Target, a PepSY-like domain-containing protein from Bacteroidaceae: MNVRKLLAFLPILLGVWMLSSCDDEKKIDFGELPGEARSFIENYFPSADILSIVQEKEDGRKEYQVKLSDGTDMEFDEDGEWTNIECYFSPLPTGILPANVITKVEELHPEAYINGVEKELGGYVVEVTDAGGIDWDMRFNAQFEYVSQSQDRND

Starting design, a 78-residue minibinder: SPLEKRLLELRFVDRILRRQHKKYLKLYAKLMRRLAKAGGKSPKIEEAIRIVEEIMMMLEMMLAYVRRQIREVEAALQ

Modelled complex:
Amino acid sequence: MNVRKLLAFLPILLGVWMLSSCDDEKKIDFGELPGEARSFIENYFPSADILSIVQEKEDGRKEYQVKLSDGTDMEFDEDGEWTNIECYFSPLPTGILPANVITKVEELHPEAYINGVEKELGGYVVEVTDAGGIDWDMRFNAQFEYVSQSQDRND
Amino acid sequence: SPLEKRLLELRFVDRILRRQHKKYLKLYAKLMRRLAKAGGKSPKIEEAIRIVEEIMMMLEMMLAYVRRQIREVEAALQ
């Protein structure tokens, strides 16, 4: 199998499974997203089409998974605040992360490419690809102050 | 150079596959928690787990292939 064949299967892997889970999930329309999530998508991803939106219930709370035509995956909590953004084929749009996070990324990884961010308990993980193609997880606390980093590799 | 371009393409594909694999690992953990809350028996949740296991196995096979290709290109660039 060559690299081009692997790339041809990526859209299938990125999108195929979302609708096979239990009764706690349903496909919804854009207008059914919380208003803050709708505004976020319109502000930062204005050129992308919505491929799917899945609402799920987890421990009595609603969560939303959004797939965009540009290969971006996003998750939102029930208040419409993002909890995960993964931009597979483009950089993370500017303006989503505070300027000090951008400065720290440039300090530690000159000319790096930010491709995602995940909200975790107590903080954030910013996903970075450096100039050599090496991936890093950069950890920040709840106030977006830098904490630590590690290489993102398969162990 | 052609080899350097190929290496960047391979590392890009490797990144995509790793992030997809991480996403399915998180989904697997979520489904296992839902199954436990359902008392350990739910045909719908069990079927979803099987599908996720198959996807993770496919991603692991693709990762192994891509990493072998990366090592071969890195050796050629020495």
């Amino acid at each position: 199998m060559n690299v081009r064949k692997l790339l041809a299967f990526l859209p299938i892997l990125l999108g195929v499974w979302m609708l096979s889970s239990c009764d706690d999930e349903k496909k919804i329309d854009f207008g059914e997203l919380p208003g803050e999530a709708r505004s976020f998508i319109e502000n930062y991803f204005p050129s992308a089409d919505i491929l799917s939106i899945v609402q799920e219930k987890e421990d009595g709370r609603k969560e939303y998974q959004v797939k965009l035509s540009d290969g971006t995956d996003m998750e939102f909590d029930e208040d419409g605040e993002w909890t995960n953004i993964e931009c597979y084929f483009s950089p993370l749009p500017t303006g989503i992360l505070p300027a000090n996070v951008i400065t720290k990324v440039e300090e530690l990884h000159p000319e790096a490419y930010i491709n995602g961010v995940e909200k975790e308990l107590g903080g954030y993980v910013v996903e970075v690809t450096d100039a050599g193609g090496i991936d890093w997880d950069m950890r920040f606390n709840a106030q977006f102050e830098y904490v630590s980093q590690s290489q993102d590799r398969n162990d | 150079s052609p080899l350097e371009k190929r290496l960047l393409e391979l590392r890009f594909v490797d990144r995509i596959l790793r992030r997809q694999h991480k996403k399915y690992l998180k989904l697997y953990a979520k489904l296992m928690r839902r199954l436990a809350k359902a008392g350990g028996k739910s045909p719908k949740i069990e079927e979803a787990i099987r599908i996720v296991e198959e996807i993770m196995m496919m991603l692991e096979m693709m990762l192994a292939y891509v990493r072998r290709q990366i090592r071969e290109v890195e050796a050629a660039l020495q």

The site combined a hydrophobic N-terminal helix with strands and loops rich in aspartate and glutamate. The binder's first helix presented nonpolar groups to the former and basic groups to the latter, while its second helix lay mainly against the target's helix. All structures and binding outcomes were computed from models rather than measured.

## Variant 1: I16V and R19K

With I16V and R19K introduced, predicted binding improved over the starting design. The binder's Val16 kept isoleucine's contact with target Tyr88 but not Leu10. Its Lys19 retained salt bridges to target Glu86 and Glu127 and a hydrogen bond to Asn115, giving up Asp152. A compact ammonium group may suit this acidic cluster, although neither substitution was tested alone. This variant became the incumbent, the design to beat.

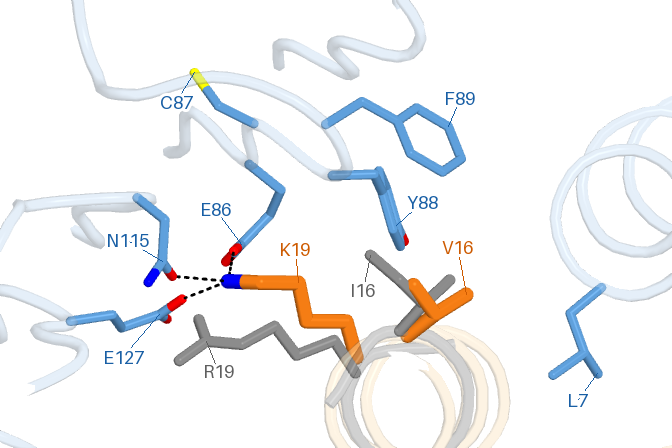
R19K and I16V near target Glu86, Tyr88 and Glu127, with old side chains gray, new ones orange and target residues blue. Dashes in these pictures mark polar contacts in a single prediction; the text follows the consensus of the predictions, so the two can differ.

## Variant 2: V13W and R15S

Next came V13W and R15S, and predicted affinity fell. Binder Trp13 added target Phe89 to valine's contact with Leu7. At binder position 15, arginine's salt bridge to target Asp135 and hydrogen bonds to Tyr113 and Thr129 gave way to a hydrogen bond with Asp135. The lost charge may have outweighed the added aromatic contact.

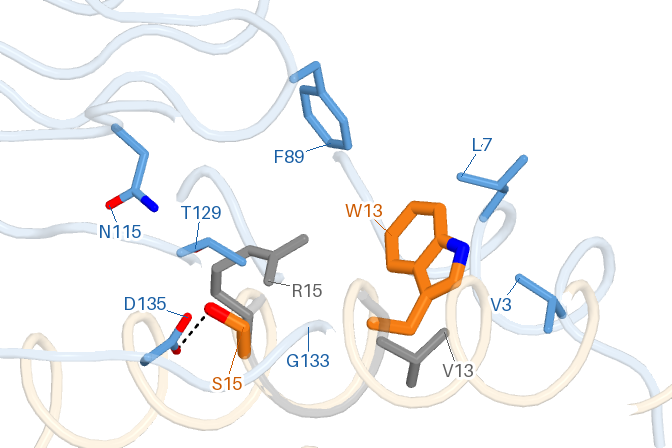
R15S and V13W near target Leu7, Phe89, Thr129 and Asp135.

## Variant 3: K19R and M32Q

The K19R and M32Q variant was expected to bind more weakly than the incumbent. Binder Arg19 paired with target Glu127, Asp137 and Asp152 but lost lysine's links to Glu86 and Asn115. Binder residue 32 made no lasting contact in either form. Which partners position 19 reached apparently mattered more than simply finding acids.

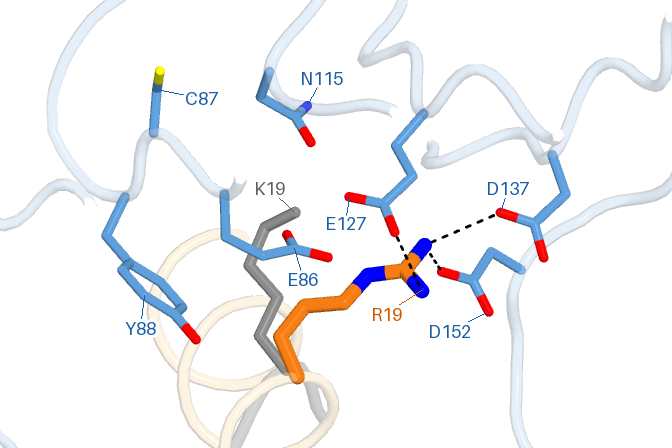
K19R among target Glu86, Glu127, Asp137 and Asp152.

## Variant 4: V13W and K19N

When V13W and K19N were introduced, predicted binding was severely impaired. Binder Trp13 touched target Leu7, as valine had. Binder Asn19 hydrogen-bonded to target Glu86 but, being neutral, could not replace lysine's salt bridges, a likely source of the decline. The binder's Arg15 also lost its bridge to target Asp135.

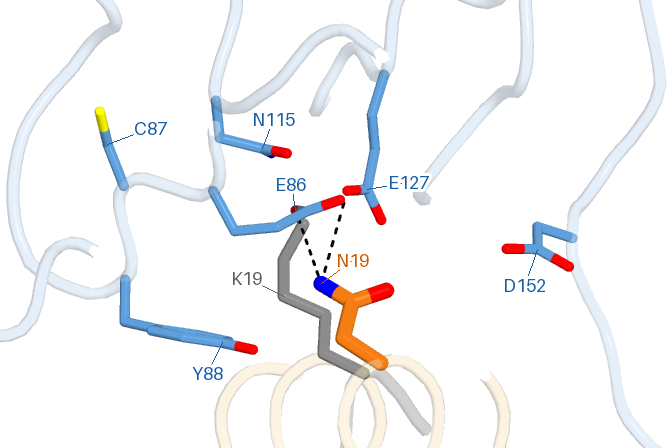
K19N beside target Glu86, Tyr88 and Glu127.

## Variant 5: K19V and K44R

K19V and K44R followed, and computed affinity dropped sharply. Binder Val19 set hydrocarbon against target Glu86 where lysine had supplied a countercharge, and binder Arg15 exchanged its polar partners for backbone hydrogen bonds. Binder Arg44 turned glancing contacts into a salt bridge with target Asp23 and a hydrogen bond to Ser21's backbone, evidently too little compensation.

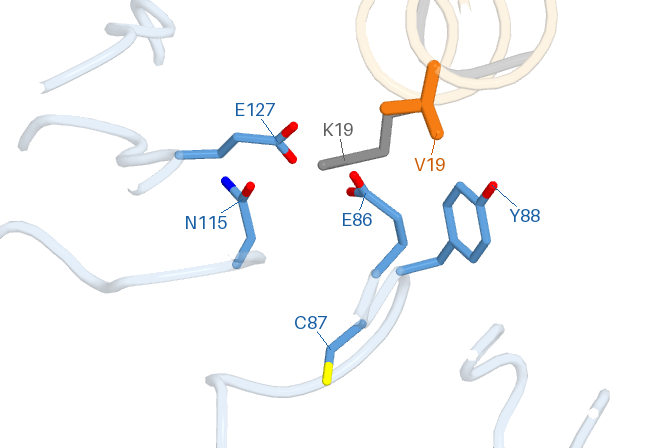
K19V beside target Glu86, Tyr88 and Asn115.

## Variant 6: L27R and L59I

For L27R with L59I, binding was expected to be stronger than the incumbent's. Neither leucine had engaged the target consistently. Binder Arg27 now lay against target Trp17, hydrogen-bonded to Met18's backbone and paired with Glu25, while binder Ile59 met target Leu13. Arginine's aliphatic stem and charged tip plausibly suited this border between nonpolar and acidic surfaces. Both substitutions were carried forward.

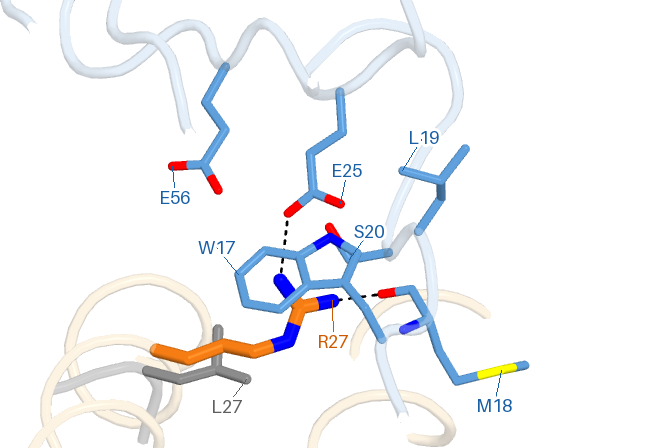
L27R near target Trp17, Met18 and Glu25.

## Variant 7: Q20L and I51Q

Introducing Q20L and I51Q left predicted binding about the same. Binder Leu20 preserved contact with target Leu13, Leu14 and Tyr88 without glutamine's hydrogen bond to Tyr88, suggesting that this bond was dispensable. Binder Gln51 lost isoleucine's contact with target Met18. The incumbent stood.

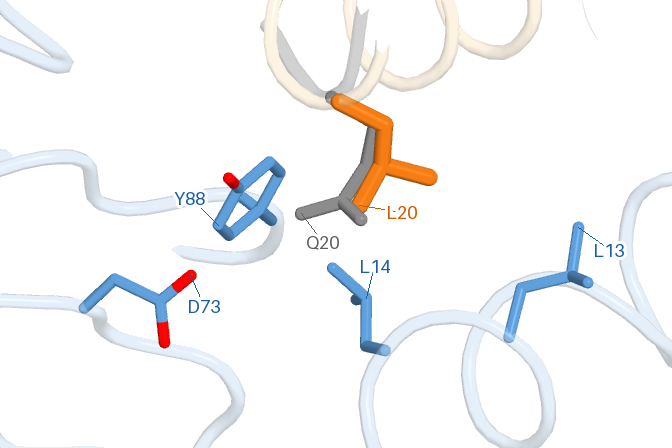
Q20L beside target Leu13, Leu14 and Tyr88.

## Variant 8: R15N and Q20S

R15N was paired with Q20S, and modelled affinity worsened. Binder Asn15 still touched target Asp135 but lacked the salt bridge and the hydrogen bond to Thr129. Binder Ser20 only grazed target Leu13, Leu14 and Tyr88, where glutamine had nestled. Shorter reach and lost charge could both have contributed.

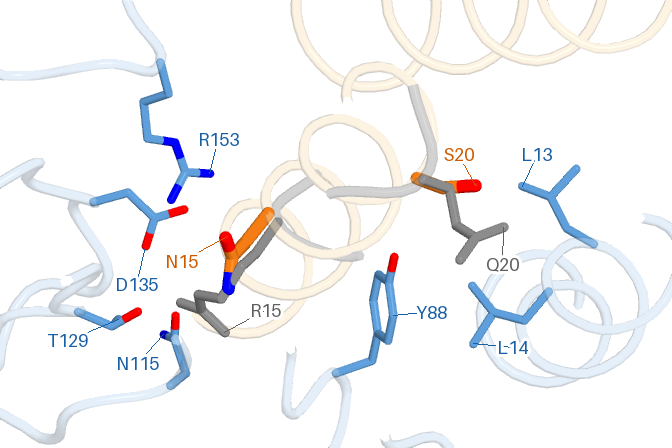
R15N and Q20S near target Leu14, Tyr88, Thr129 and Asp135.

## Variant 9: R11V and Q20I

The R11V and Q20I variant was expected to bind far more weakly than the incumbent. Binder Val11 lost arginine's hydrogen bond to the backbone of target Gly132. Binder Ile20 gained target Leu10 but lost the hydrogen bond to Tyr88. Both newcomers are β-branched, which can sit poorly in a helix, though the contacts alone did not explain so large a fall.

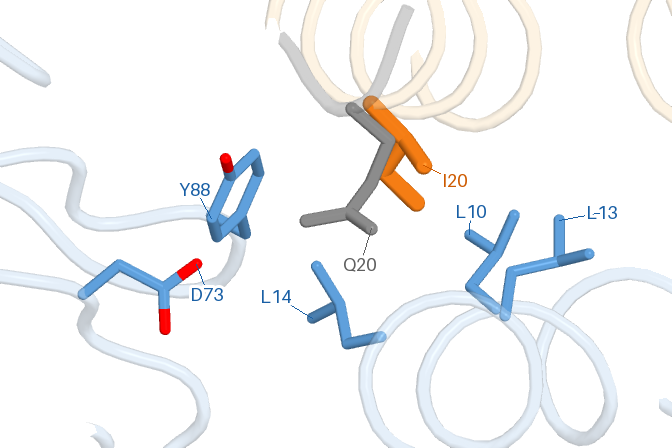
Q20I among target Leu10, Leu13, Leu14 and Tyr88.

## Variant 10: R11L and K22R

R11L and K22R came next, and predicted affinity was roughly maintained. Binder Leu11 stayed against target Gly133 and also lacked the Gly132 hydrogen bond, which therefore seemed inessential. Binder Arg22 traded lysine's bridge to target Glu118 for Glu127 and Asp152, preserving charge complementarity. Neither substitution was kept.

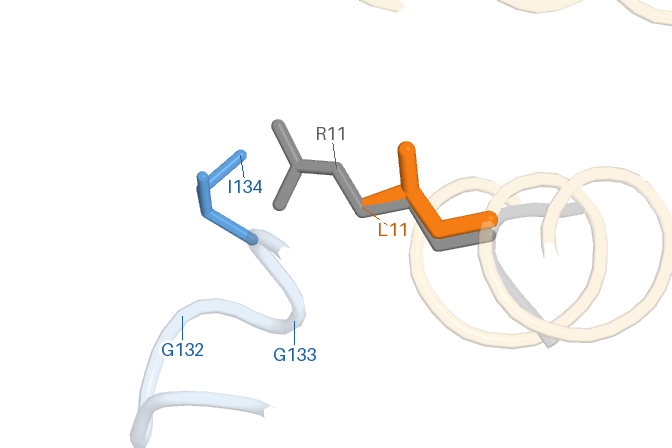
R11L beside target Gly132, Gly133 and Ile134.

## Variant 11: E9D and K30H

With E9D and K30H in place, predicted binding was impaired. Binder Asp9 made firmer contact with target Val3. Binder His30 replaced lysine's salt bridges to target Glu56, Glu63 and Glu75 with hydrogen bonds to Asp24 and Glu58, and binder Arg34 lost bridges too. Histidine, largely neutral, was probably a poorer match for this acidic patch.

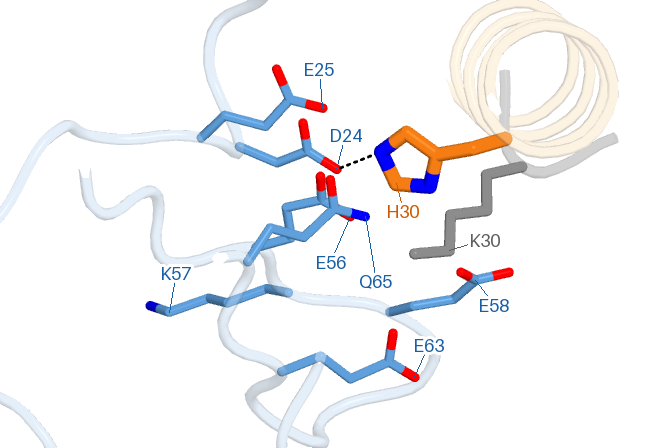
K30H among target Asp24, Glu56, Glu58 and Glu63.

## Variant 12: I51Q and R67L

For I51Q with R67L, the expectation was stronger binding than the incumbent's. Binder Gln51 exchanged contact with target Met18 for a hydrogen bond to Ser20. Binder Leu67 rested against target Asn154 without arginine's hydrogen bond to its backbone, while binder Asp14 gained a hydrogen bond to that asparagine. Binder Lys23 also escaped the like charge of target Lys67 and bonded to Gln65, so the benefit may have been partly indirect. Both substitutions joined the incumbent.

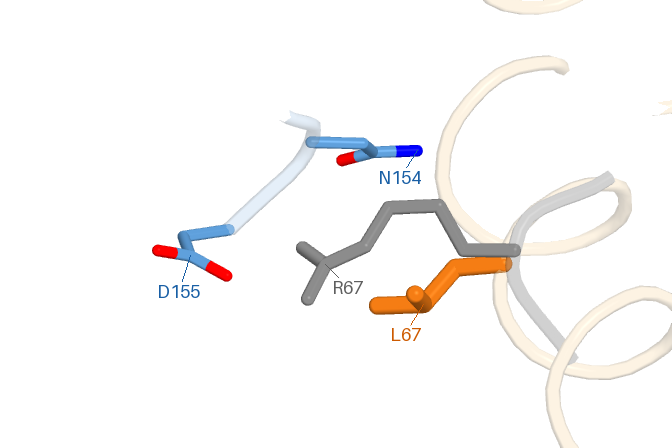
R67L beside target Asn154 and Asp155.

## Variant 13: K19R and Q51I

When K19R and Q51I restored the original residues, predicted binding weakened. Binder Arg19 kept target Glu127 but again lost Glu86 and Asn115, and binder Ile51 forfeited the hydrogen bond to target Ser20. Either loss could have been responsible.

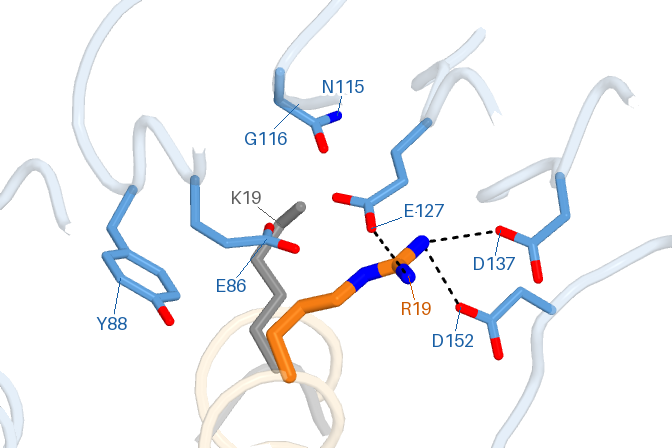
K19R near target Glu86, Tyr88, Asn115 and Glu127.

## Variant 14: K26N and L31Y

K26N arrived with L31Y, and computed affinity declined. Binder Tyr31 hydrogen-bonded to target Glu25, where leucine had merely brushed Cys22. Binder Asn26, however, lost lysine's salt bridge to target Glu118 and found no replacement. A neutral hydrogen bond may have been a poor exchange for an ion pair.

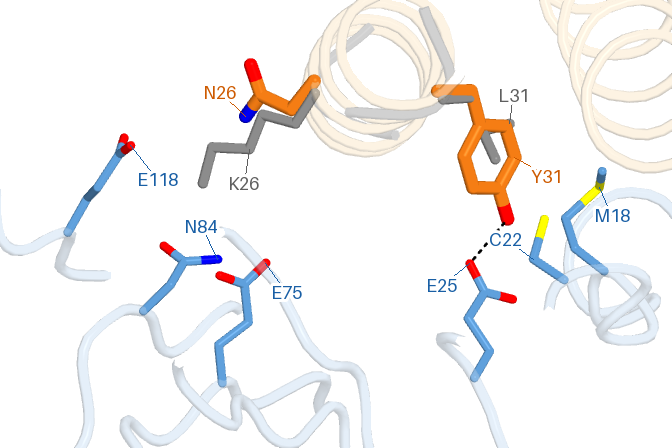
L31Y and K26N near target Cys22, Glu25 and Glu118.

## Variant 15: V13Y and K19V

The V13Y and K19V variant was expected to bind much more weakly than the incumbent. Binder Tyr13 kept target Leu7 but lost Leu6. Binder Val19 again abandoned the bridges to target Glu86 and Glu127. Every variant with a neutral residue here had fared very poorly, pointing to the charge as important.

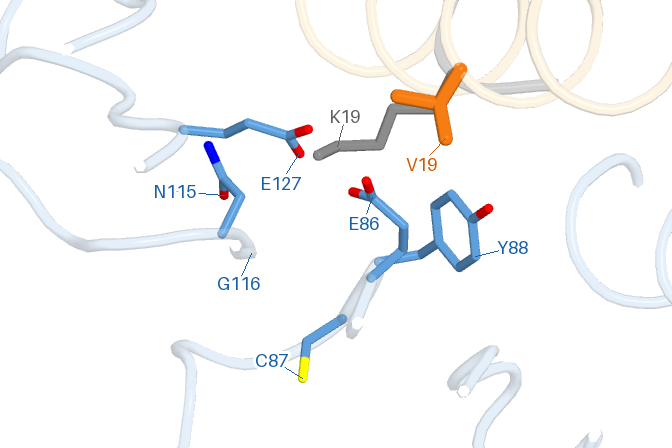
K19V near target Glu86, Tyr88 and Glu127.

## Variant 16: R15Y and K22Y

Introducing R15Y and K22Y greatly impaired predicted binding. Binder Tyr15 hydrogen-bonded to target Glu86 and Glu127 but lost arginine's bridge to Asp135 and bond to Thr129. Binder residue 22 was marginal to the interface before and after, making position 15 the likelier cause, although both substitutions removed positive charge.

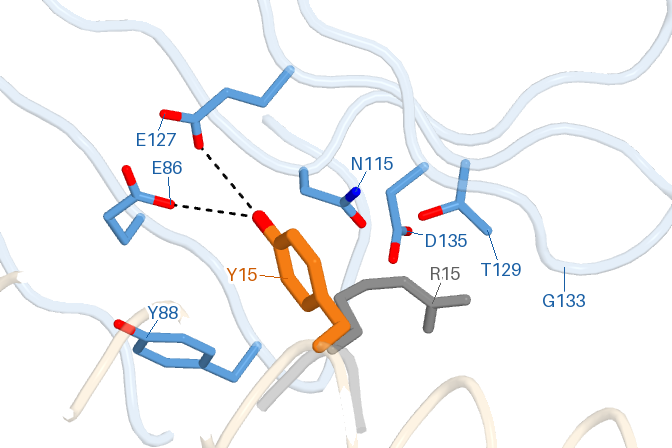
R15Y among target Glu86, Glu127, Thr129 and Asp135.

## What the target favored

The best design carried I16V, R19K, L27R, I51Q, L59I and R67L, and was predicted to bind far better than the starting design, with a confidently modelled interface.

Final sequence: SPLEKRLLELRFVDRVLRKQHKKYLKRYAKLMRRLAKAGGKSPKIEEAIRQVEEIMMMIEMMLAYVLRQIREVEAALQ

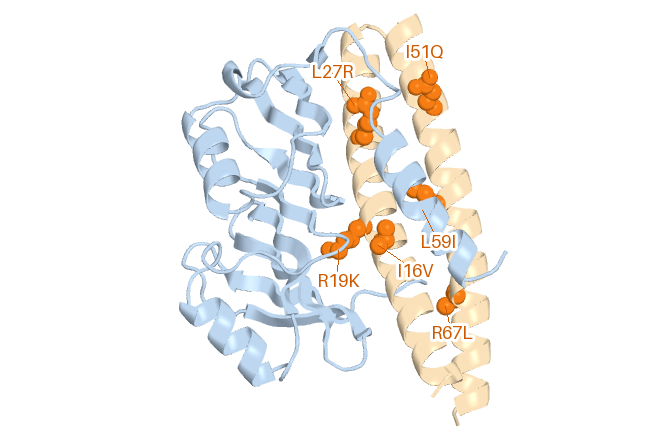
The final complex, with the target pale blue, the binder pale orange and side chains that differ from the start as orange spheres.

The predictions favored long, positively charged side chains along the binder's first helix. The clearest case was binder Lys19, bridging target Glu86 and Glu127, where even variants with arginine fared worse. Paired substitutions also supported binder Arg15, Lys26, Arg27 and Lys30, facing target Asp135, Glu118, Glu25 and Glu56, respectively. Binder Arg18 and Arg34 made further salt bridges but were never varied.

Beside this charged stripe, the binder's nonpolar Phe12, Val13, Val16, Ile59 and Met62 covered the target's hydrophobic helix. Binder position 20 accommodated glutamine or leucine, and Gln51 and Leu67 were favored together against the target's loops. The predictions argued chiefly against neutralizing binder positions 15, 19, 26 and 30. More tentatively, because accompanying substitutions could bear the blame, they disfavored large aromatics at 13, valine at 11, and serine or isoleucine at 20.